Engineer: The target is a transcriptional regulator, possibly just one domain of it: MCVQSDIYTNKRNKKQKKRSKKKMKKETLKQLEIETKACKHYAERAREKAKEGNISAAIDLLDIAQTAKTCADRAHEELWKVTNGKLNDKEFKTFAEAETLNAAIQKAYQAIKAARK

The starting minibinder is: SVQANIESIFEAFAGATSPAVLQKAKKIADRRADDLAEEIKSKGLTEEAREFIESLIEEAESLRGTKVSNEVIDAIIEFLQKILSLL

Structure prediction before any mutation:
Amino acid sequence: MCVQSDIYTNKRNKKQKKRSKKKMKKETLKQLEIETKACKHYAERAREKAKEGNISAAIDLLDIAQTAKTCADRAHEELWKVTNGKLNDKEFKTFAEAETLNAAIQKAYQAIKAARK
Amino acid sequence: SVQANIESIFEAFAGATSPAVLQKAKKIADRRADDLAEEIKSKGLTEEAREFIESLIEEAESLRGTKVSNEVIDAIIEFLQKILSLL
């Protein structure tokens, strides 16, 4: 049995795993940023359309905001797993922004509800 | 109004920076195109609406090479072309 071969294989696997984990963190963080911005954008536009009295447009935009939130929630959960809950400053900022999405959705929903009165 | 409803669909595309969000916006637009074509025909506005929609397609094409992504421009044109096909 070749001990040298096992050591060499183990080093290569660790380097591959480290690069793959770094890439996954970068991609997941980018996805979280994109979906968080989209959710806030569409929720705000839905709220604005409701205030203008265009209820059908507001409902459509809120639907899109909720789709973006679903995607953001997946990325949020995955980033938490990949980081083992130990976030750097950039990741922490992005997490904090993502935690405002429910409030954004609720503001749009309430604006629609008020416009229907 | 037909114009206001078309403009609201443009709003659905305005923030479509991810594939999932763009696909959702396209699904909404596809459904609304059916509704709009029905409204246009029921109001007897077919020729006026055709001319207006054709001008919007030209305007959307003029956005190529700007900040607006080609994917968003293509989706807007597809929506407008679907309305035309149903008239």

Where do they meet?

Analyst: On a mostly helical target surface that includes Tyr42, Ile64 and Ala68, the acidic Glu35, Asp60 and Asp63, and the basic Arg45 and Lys49. Every structure and binding outcome here is computed, with no assay behind it. Each step edits the best binder so far, called the reference.

Engineer: Binder Lys24, in helix 2, lies against target Asp63, Ile64 and Thr67 and forms a salt bridge with Asp63. Is Lys24→Met harmful or helpful?

Analyst: Very harmful, the prediction suggests. Methionine still meets target Ile64 and Thr67 but loses Asp63. It mimics lysine's hydrocarbon stem, so the missing positive charge is the likely cost.

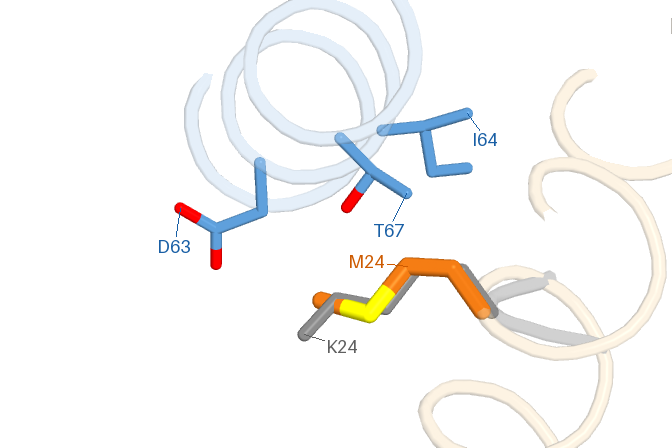
Binder Lys24→Met beside target Asp63, Ile64 and Thr67, with the old side chain gray, the new one orange and target residues blue. Each close-up shows one of several predicted models, with close polar atoms joined by dashes; the discussion ignores those that don't recur across predictions.

Engineer: Binder Phe13, in helix 1, only grazes target Tyr42. Is my colleague right that Phe13→Trp binds more poorly than the reference?

Analyst: Yes, predicted binding is far poorer. Tryptophan's contact is just as marginal, and binder Glu11 gains a salt bridge to target Lys49, so the contacts don't explain the drop.

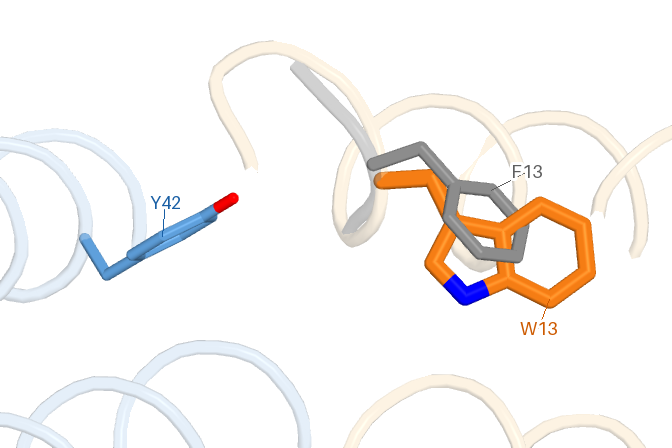
Binder Phe13→Trp beside target Tyr42.

Engineer: Binder Ile28, in helix 2, rests on target Asp60 and Ile64. Would Ile28→Val be expected to raise or lower binding?

Analyst: Neither; modelled binding is about the same, and the reference stays. Valine reaches both residues, so a slightly smaller branched hydrophobe seems sufficient.

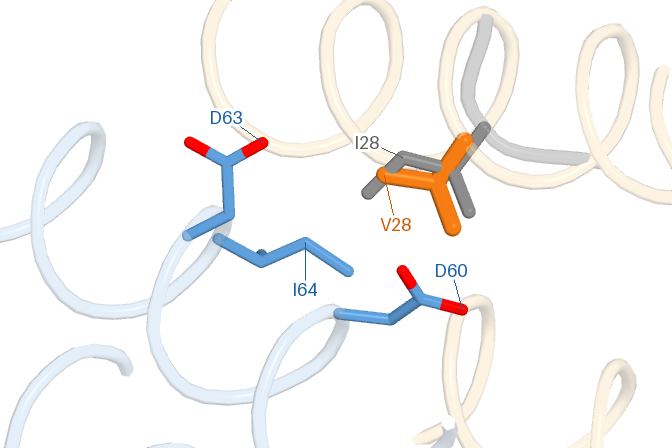
Binder Ile28→Val with target Asp60, Asp63 and Ile64.

Engineer: Binder Glu11, in helix 1, forms a salt bridge with target Arg45 and leans on Lys49. Is Glu11→Tyr an upgrade?

Analyst: No, it's a large predicted downgrade. Tyrosine finds no lasting contact with the target. This basic patch probably favors a negative charge, which a neutral ring cannot supply.

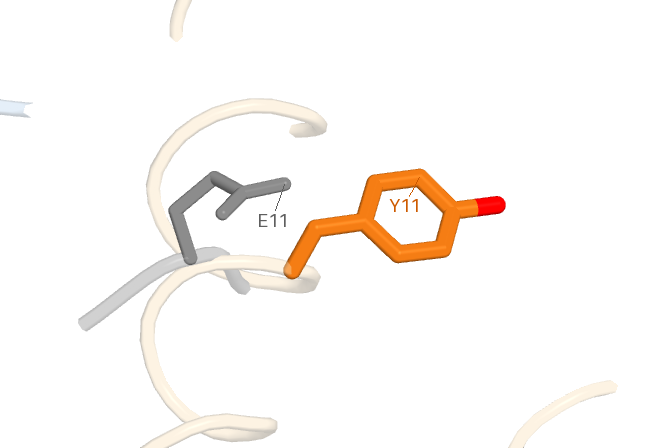
Binder Glu11→Tyr, with the old binder laid onto the new pose and no target residue near enough to draw.

Engineer: Binder Gly15, in helix 1, hydrogen-bonds through its backbone to target Tyr42. Does Gly15→Ala hurt or help?

Analyst: It helps, by the prediction, and Ala15 enters the reference. The backbone bond survives, alanine nestles against target Ala38, His41 and Tyr42, and binder Ala14 now meets His41. The added methyl plausibly fills a small gap, and alanine also favors a helix more than glycine does.

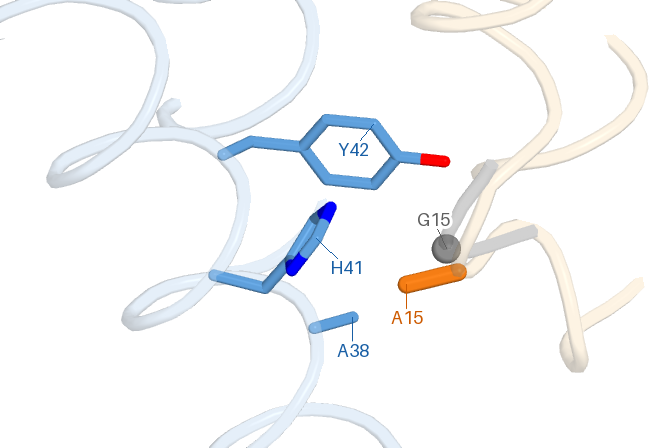
Binder Gly15→Ala with target Ala38, His41 and Tyr42.

Engineer: In binder helix 2, Ala25 just brushes target Ile64, while Ile28 covers target Asp60 and Ile64. My colleague expects weaker binding from Ala25→Val with Ile28→Ser. Do you agree?

Analyst: Yes, computed binding is much weaker. Val25 meets target Ile64, while Ser28 leaves it and hydrogen-bonds to Asp60. Binder Asn5 and Arg32 gain contacts with target Asn54 and Ala57, respectively, but binder Ala14 loses target His41 and Ala15 its bond to Tyr42. Losing hydrophobic bulk at 28 is a plausible cause, though this step doesn't separate the edits.

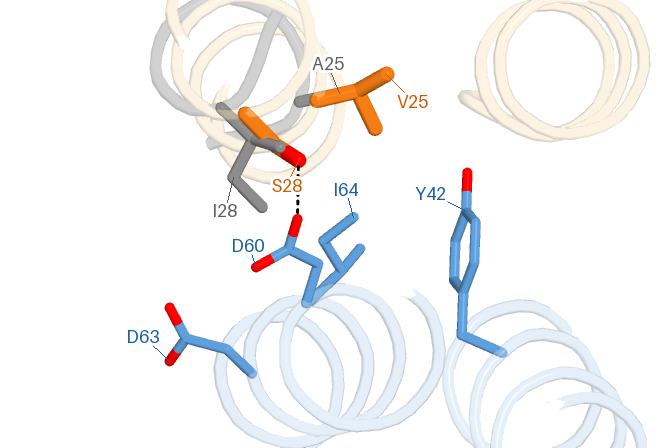
Binder Ala25→Val and Ile28→Ser with target Tyr42, Asp60, Asp63 and Ile64.

Engineer: Binder Ala14, in helix 1, sits against target His41. Would Ala14→His raise or lower binding?

Analyst: Lower it, according to the prediction. The new histidine still touches target His41, so the contacts offer no clear reason.

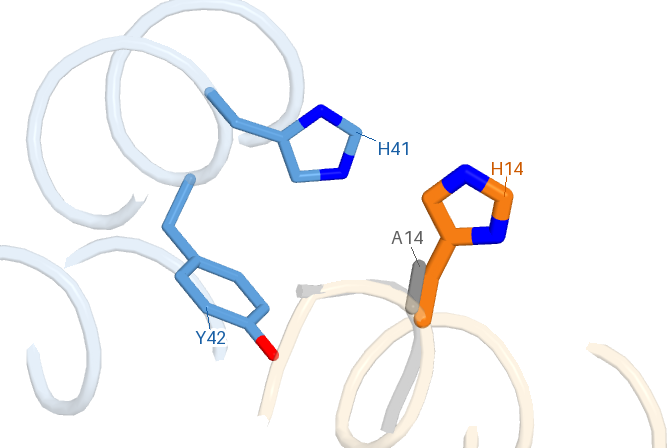
Binder Ala14→His with target His41 and Tyr42.

Engineer: Back to binder Lys24, which spans target Asp63, Ile64 and Thr67. Is Lys24→Ser an upgrade?

Analyst: No, it's a steep computed downgrade. Serine touches and hydrogen-bonds to target Thr67 alone. It gives up both the salt bridge and the Ile64 contact, and one hydrogen bond apparently cannot repay that.

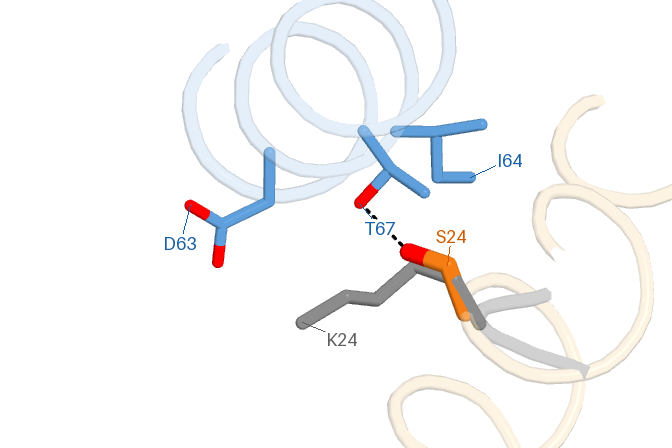
Binder Lys24→Ser with target Asp63, Ile64 and Thr67.

Engineer: Binder Arg32, in helix 2, makes a salt bridge with target Asp60. Is Arg32→Ile harmful or helpful?

Analyst: Strongly harmful, as modelled. Isoleucine hardly reaches Asp60, and binder Ala14 slips off target His41. A short, nonpolar side chain is probably a poor partner for that carboxylate.

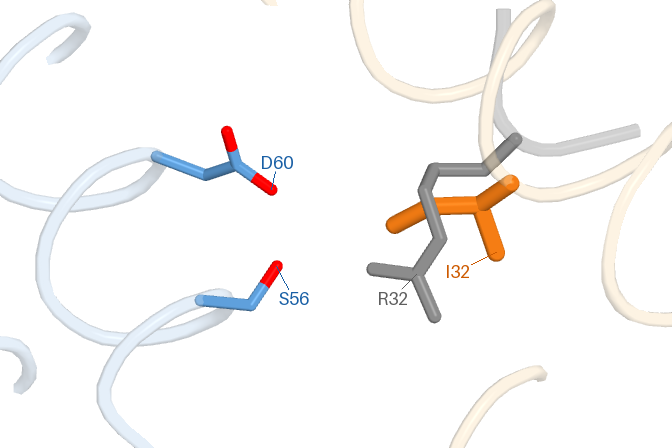
Binder Arg32→Ile with target Ser56 and Asp60.

Engineer: Binder Ala15 touches target Ala38, His41 and Tyr42, and binder Ile28 touches target Asp60 and Ile64. Does Ala15→Pro with Ile28→Gln weaken binding, as my colleague thinks?

Analyst: Yes, the predicted loss is large. Pro15 keeps target His41 and Tyr42 but loses Ala38 and the backbone bond, and binder Ala14 loses His41. Gln28 keeps its partners and adds hydrogen bonds to target Asp63 and the Asp60 backbone. Proline, lacking an amide hydrogen, may disturb the helix, or glutamine may be too polar beside Ile64. Either edit could be responsible.

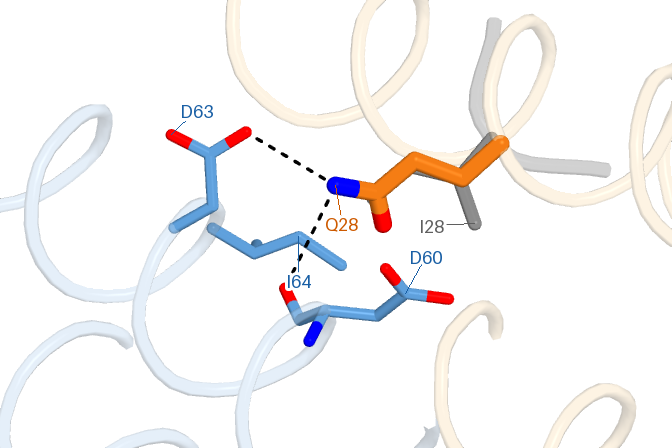
Binder Ile28→Gln with target Asp60, Asp63 and Ile64.

Engineer: Take binder Arg32 again, paired with target Asp60. Would Arg32→Tyr raise or lower binding?

Analyst: It is expected to lower it sharply. The variant has no reliably predicted pose, so its contacts are uncertain. As with isoleucine, removing the positive charge is a reasonable suspect.

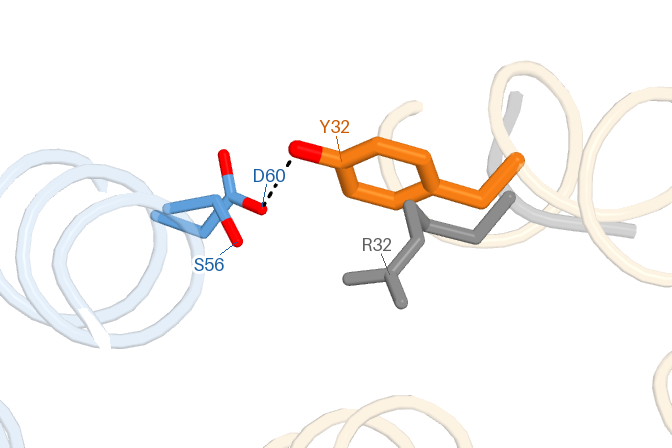
Binder Arg32→Tyr with target Ser56 and Asp60.

Engineer: In binder helix 1, Glu11 pairs with target Arg45, and Ala12's backbone bonds to target Tyr42. Is Glu11→Arg with Ala12→Pro an upgrade?

Analyst: No, it's a major downgrade in the prediction. Arg11 puts a positive charge near target Arg45. Pro12 keeps the backbone bond and presses on target Tyr42 and Leu61, while binder Ala14 loses target His41. Repulsion would fit the earlier sign that position 11 favors an acid, but proline may also strain the helix.

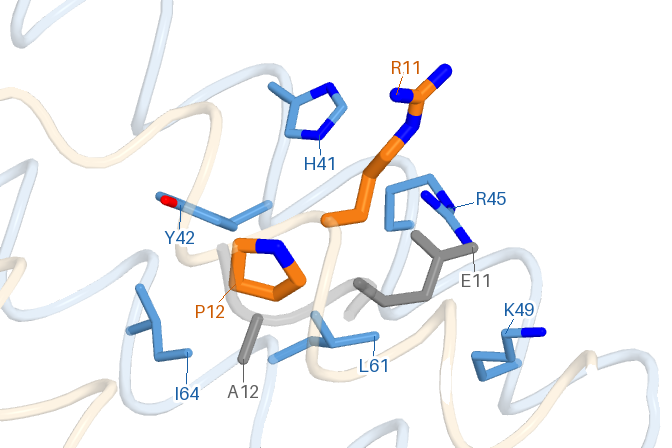
Binder Glu11→Arg and Ala12→Pro with target residues including Tyr42, Arg45, Lys49 and Leu61.

Engineer: Binder Ala20, in helix 2, skims target Thr67 and Cys71. Is Ala20→Tyr harmful or helpful?

Analyst: Harmful, going by the prediction. Tyrosine does settle against target Cys71, so the contacts leave the loss unexplained.

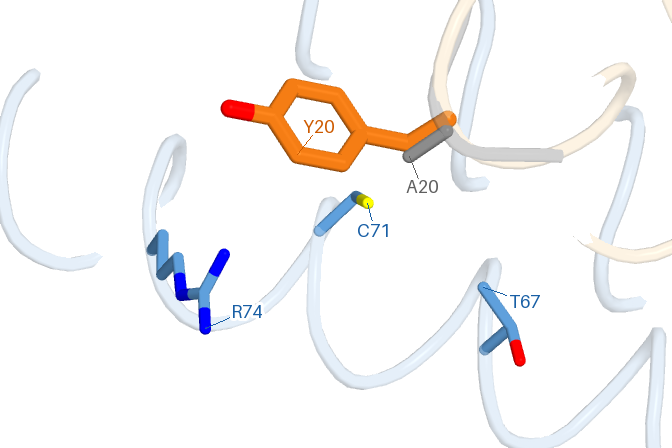
Binder Ala20→Tyr with target Thr67, Cys71 and Arg74.

Engineer: With Ala15 in place, binder Lys24 still meets target Asp63, Ile64 and Thr67. My colleague thinks Lys24→Met binds more poorly than this reference too. Is that true?

Analyst: Yes, modelled binding falls, though less steeply than before. Methionine again keeps target Ile64 and Thr67 without Asp63, which strengthens the case for the salt bridge.

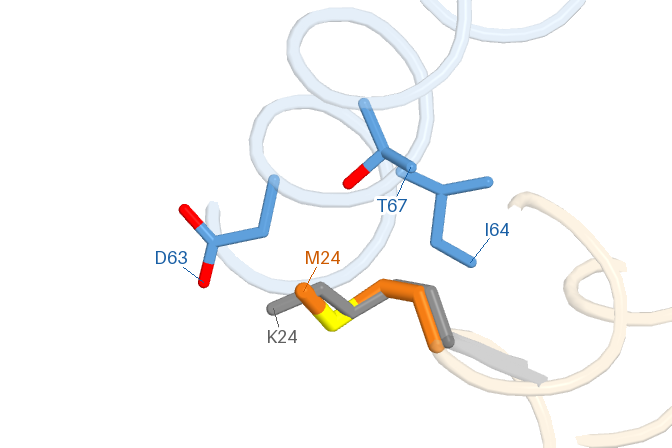
Binder Lys24→Met with target Asp63, Ile64 and Thr67.

Engineer: Binder Thr17, in a loop, grazes target Ile34, and binder Ile73, in helix 4, has no stable target contact. Would Thr17→Lys with Ile73→Val raise or lower binding?

Analyst: Raise it, the prediction says, and both edits join the reference. Lys17 still only grazes target Ile34, and Val73 stays off the interface. The contacts don't account for the gain, and neither edit can be credited alone.

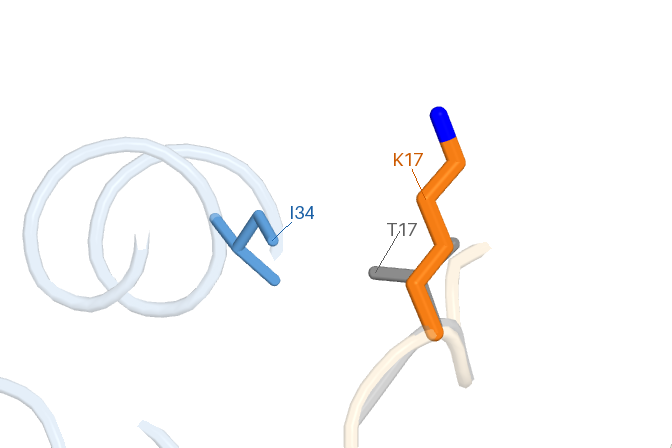
Binder Thr17→Lys beside target Ile34.

Engineer: Binder Ala25 scarcely reaches target Ile64. Is Ala25→Ile an upgrade?

Analyst: Yes, it's a predicted upgrade, and it is carried forward. Isoleucine lies against target Ile64, and binder Asn5 gains a hydrogen bond to target Asn54. Binder Ala14 loses target His41, and binder Ala15 loses target Ala38 and its bond to Tyr42. Better hydrophobic cover of Ile64 probably outweighs those losses.

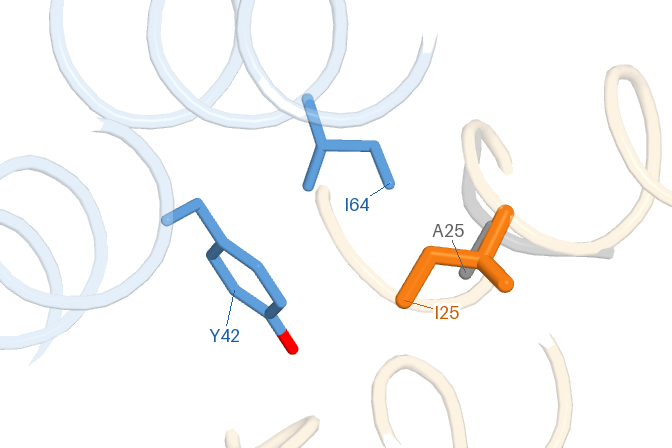
Binder Ala25→Ile with target Tyr42 and Ile64.

Engineer: In binder helix 1, Asn5 now bonds to target Asn54, and Ser8 lightly touches target Lys49, Ala57 and Leu61. Is Asn5→Leu with Ser8→Trp harmful or helpful?

Analyst: Neither, apparently; computed binding is comparable, so the reference stands. Leu5 has no steady partner, while Trp8 spreads across target Lys49, Ala57, Asp60 and Leu61. The new packing may offset the lost bond, or both may matter little.

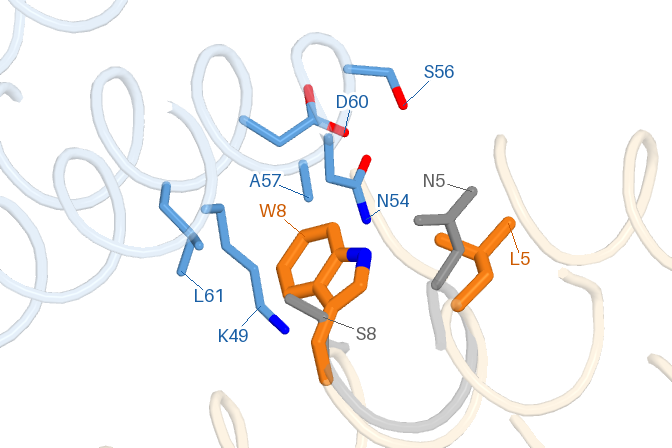
Binder Asn5→Leu and Ser8→Trp with target Lys49, Asn54, Ser56, Ala57, Asp60 and Leu61.

Engineer: Binder Asn5 bonds to target Asn54, and binder Ser18, in the loop, hydrogen-bonds to target Glu35. Is my colleague right to expect poorer binding from Asn5→Val with Ser18→Arg?

Analyst: Yes, far poorer in the prediction. Val5 loses Asn54, while Arg18 forms a salt bridge with target Glu35 and lies along Gln31 and Ile34. Binder Ala15, Lys17 and Arg32 also gain contacts with target Tyr42, Ile34 and Ser56, respectively. These changes don't explain so large a fall. Valine may suit the helix poorly, or the loop may need a small serine, but neither edit is isolated.

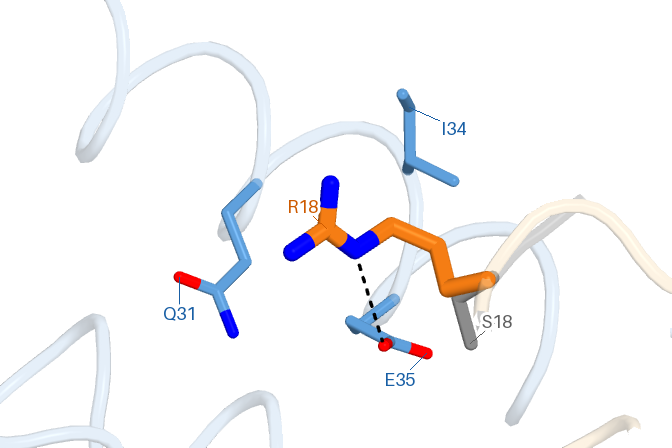
Binder Ser18→Arg with target Gln31, Ile34 and Glu35.

Engineer: Binder Ala12 has its backbone bond to target Tyr42, and binder Ile25 rests on target Ile64. Would Ala12→Trp with Ile25→Val raise or lower binding?

Analyst: Neither; predicted binding stays about level, and the reference is unchanged. Trp12 keeps the bond and reaches target Ala57, Asp60 and Leu61, while Val25 retains Ile64. Binder Ala15 gains packing with target Tyr42 and binder Arg32 bonds to target Ser56, but binder Asn5 loses target Asn54. Gains and losses may cancel. Valine's tolerance here also hints that Ser28 is the main problem in the earlier step with Val25.

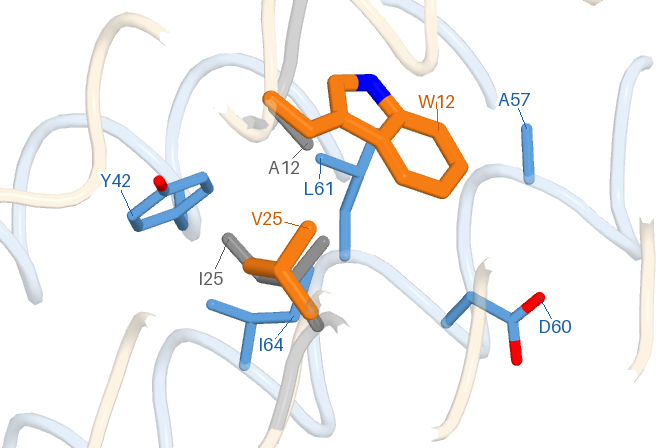
Binder Ala12→Trp and Ile25→Val with target Tyr42, Ala57, Asp60, Leu61 and Ile64.

Engineer: Which design comes out best overall?

Analyst: The one carrying Gly15→Ala, Thr17→Lys, Ala25→Ile and Ile73→Val. It is predicted to bind far better than the start, with a confidently modelled interface. Its sequence is: SVQANIESIFEAFAAAKSPAVLQKIKKIADRRADDLAEEIKSKGLTEEAREFIESLIEEAESLRGTKVSNEVVDAIIEFLQKILSLL

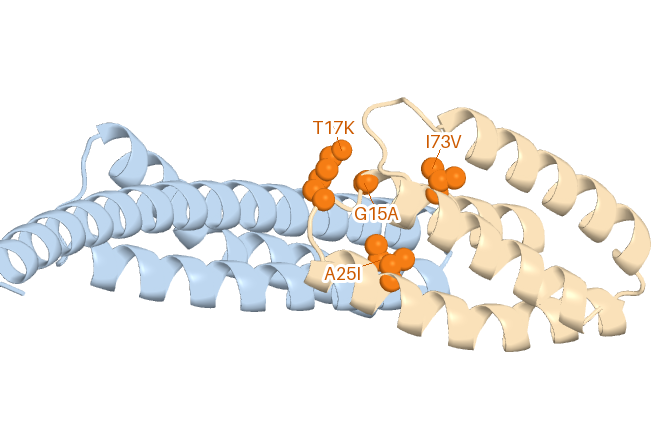
The whole final complex, with the target pale blue, the binder pale orange and side chains that differ from the start as orange spheres.

Engineer: So what does this target want from a binder?

Analyst: The predictions favor a hydrophobic center flanked by matched charges. From binder helix 2, Val21 covers target Tyr42 and Ala68, while Ile25 and Ile28 cover target Ile64. Branched hydrophobes suit those last two positions, and valine does about as well at 28. Around them, binder Lys24 pairs with target Asp63, binder Arg31 and Arg32 with target Asp60, and binder Glu11 with target Arg45.

Hydrogen bonds complete the interface: the backbones of binder Ala12 and Ala16 to target Tyr42, binder Ser18 to target Glu35, and, perhaps dispensably, binder Asn5 to target Asn54. Alanine is favored over glycine at binder position 15, and Lys17 with Val73 is favored as a pair, for unclear reasons.

The predictions argue against removing the binder's charges at 11, 24 and 32, and against the bulkier rings tried at 13, 14 and 20. Prolines in helix 1 and polar residues at 28 look unfavorable too, though they appear only in paired edits. Extra contacts alone are a poor guide, since several variants gain them with no rise in predicted binding.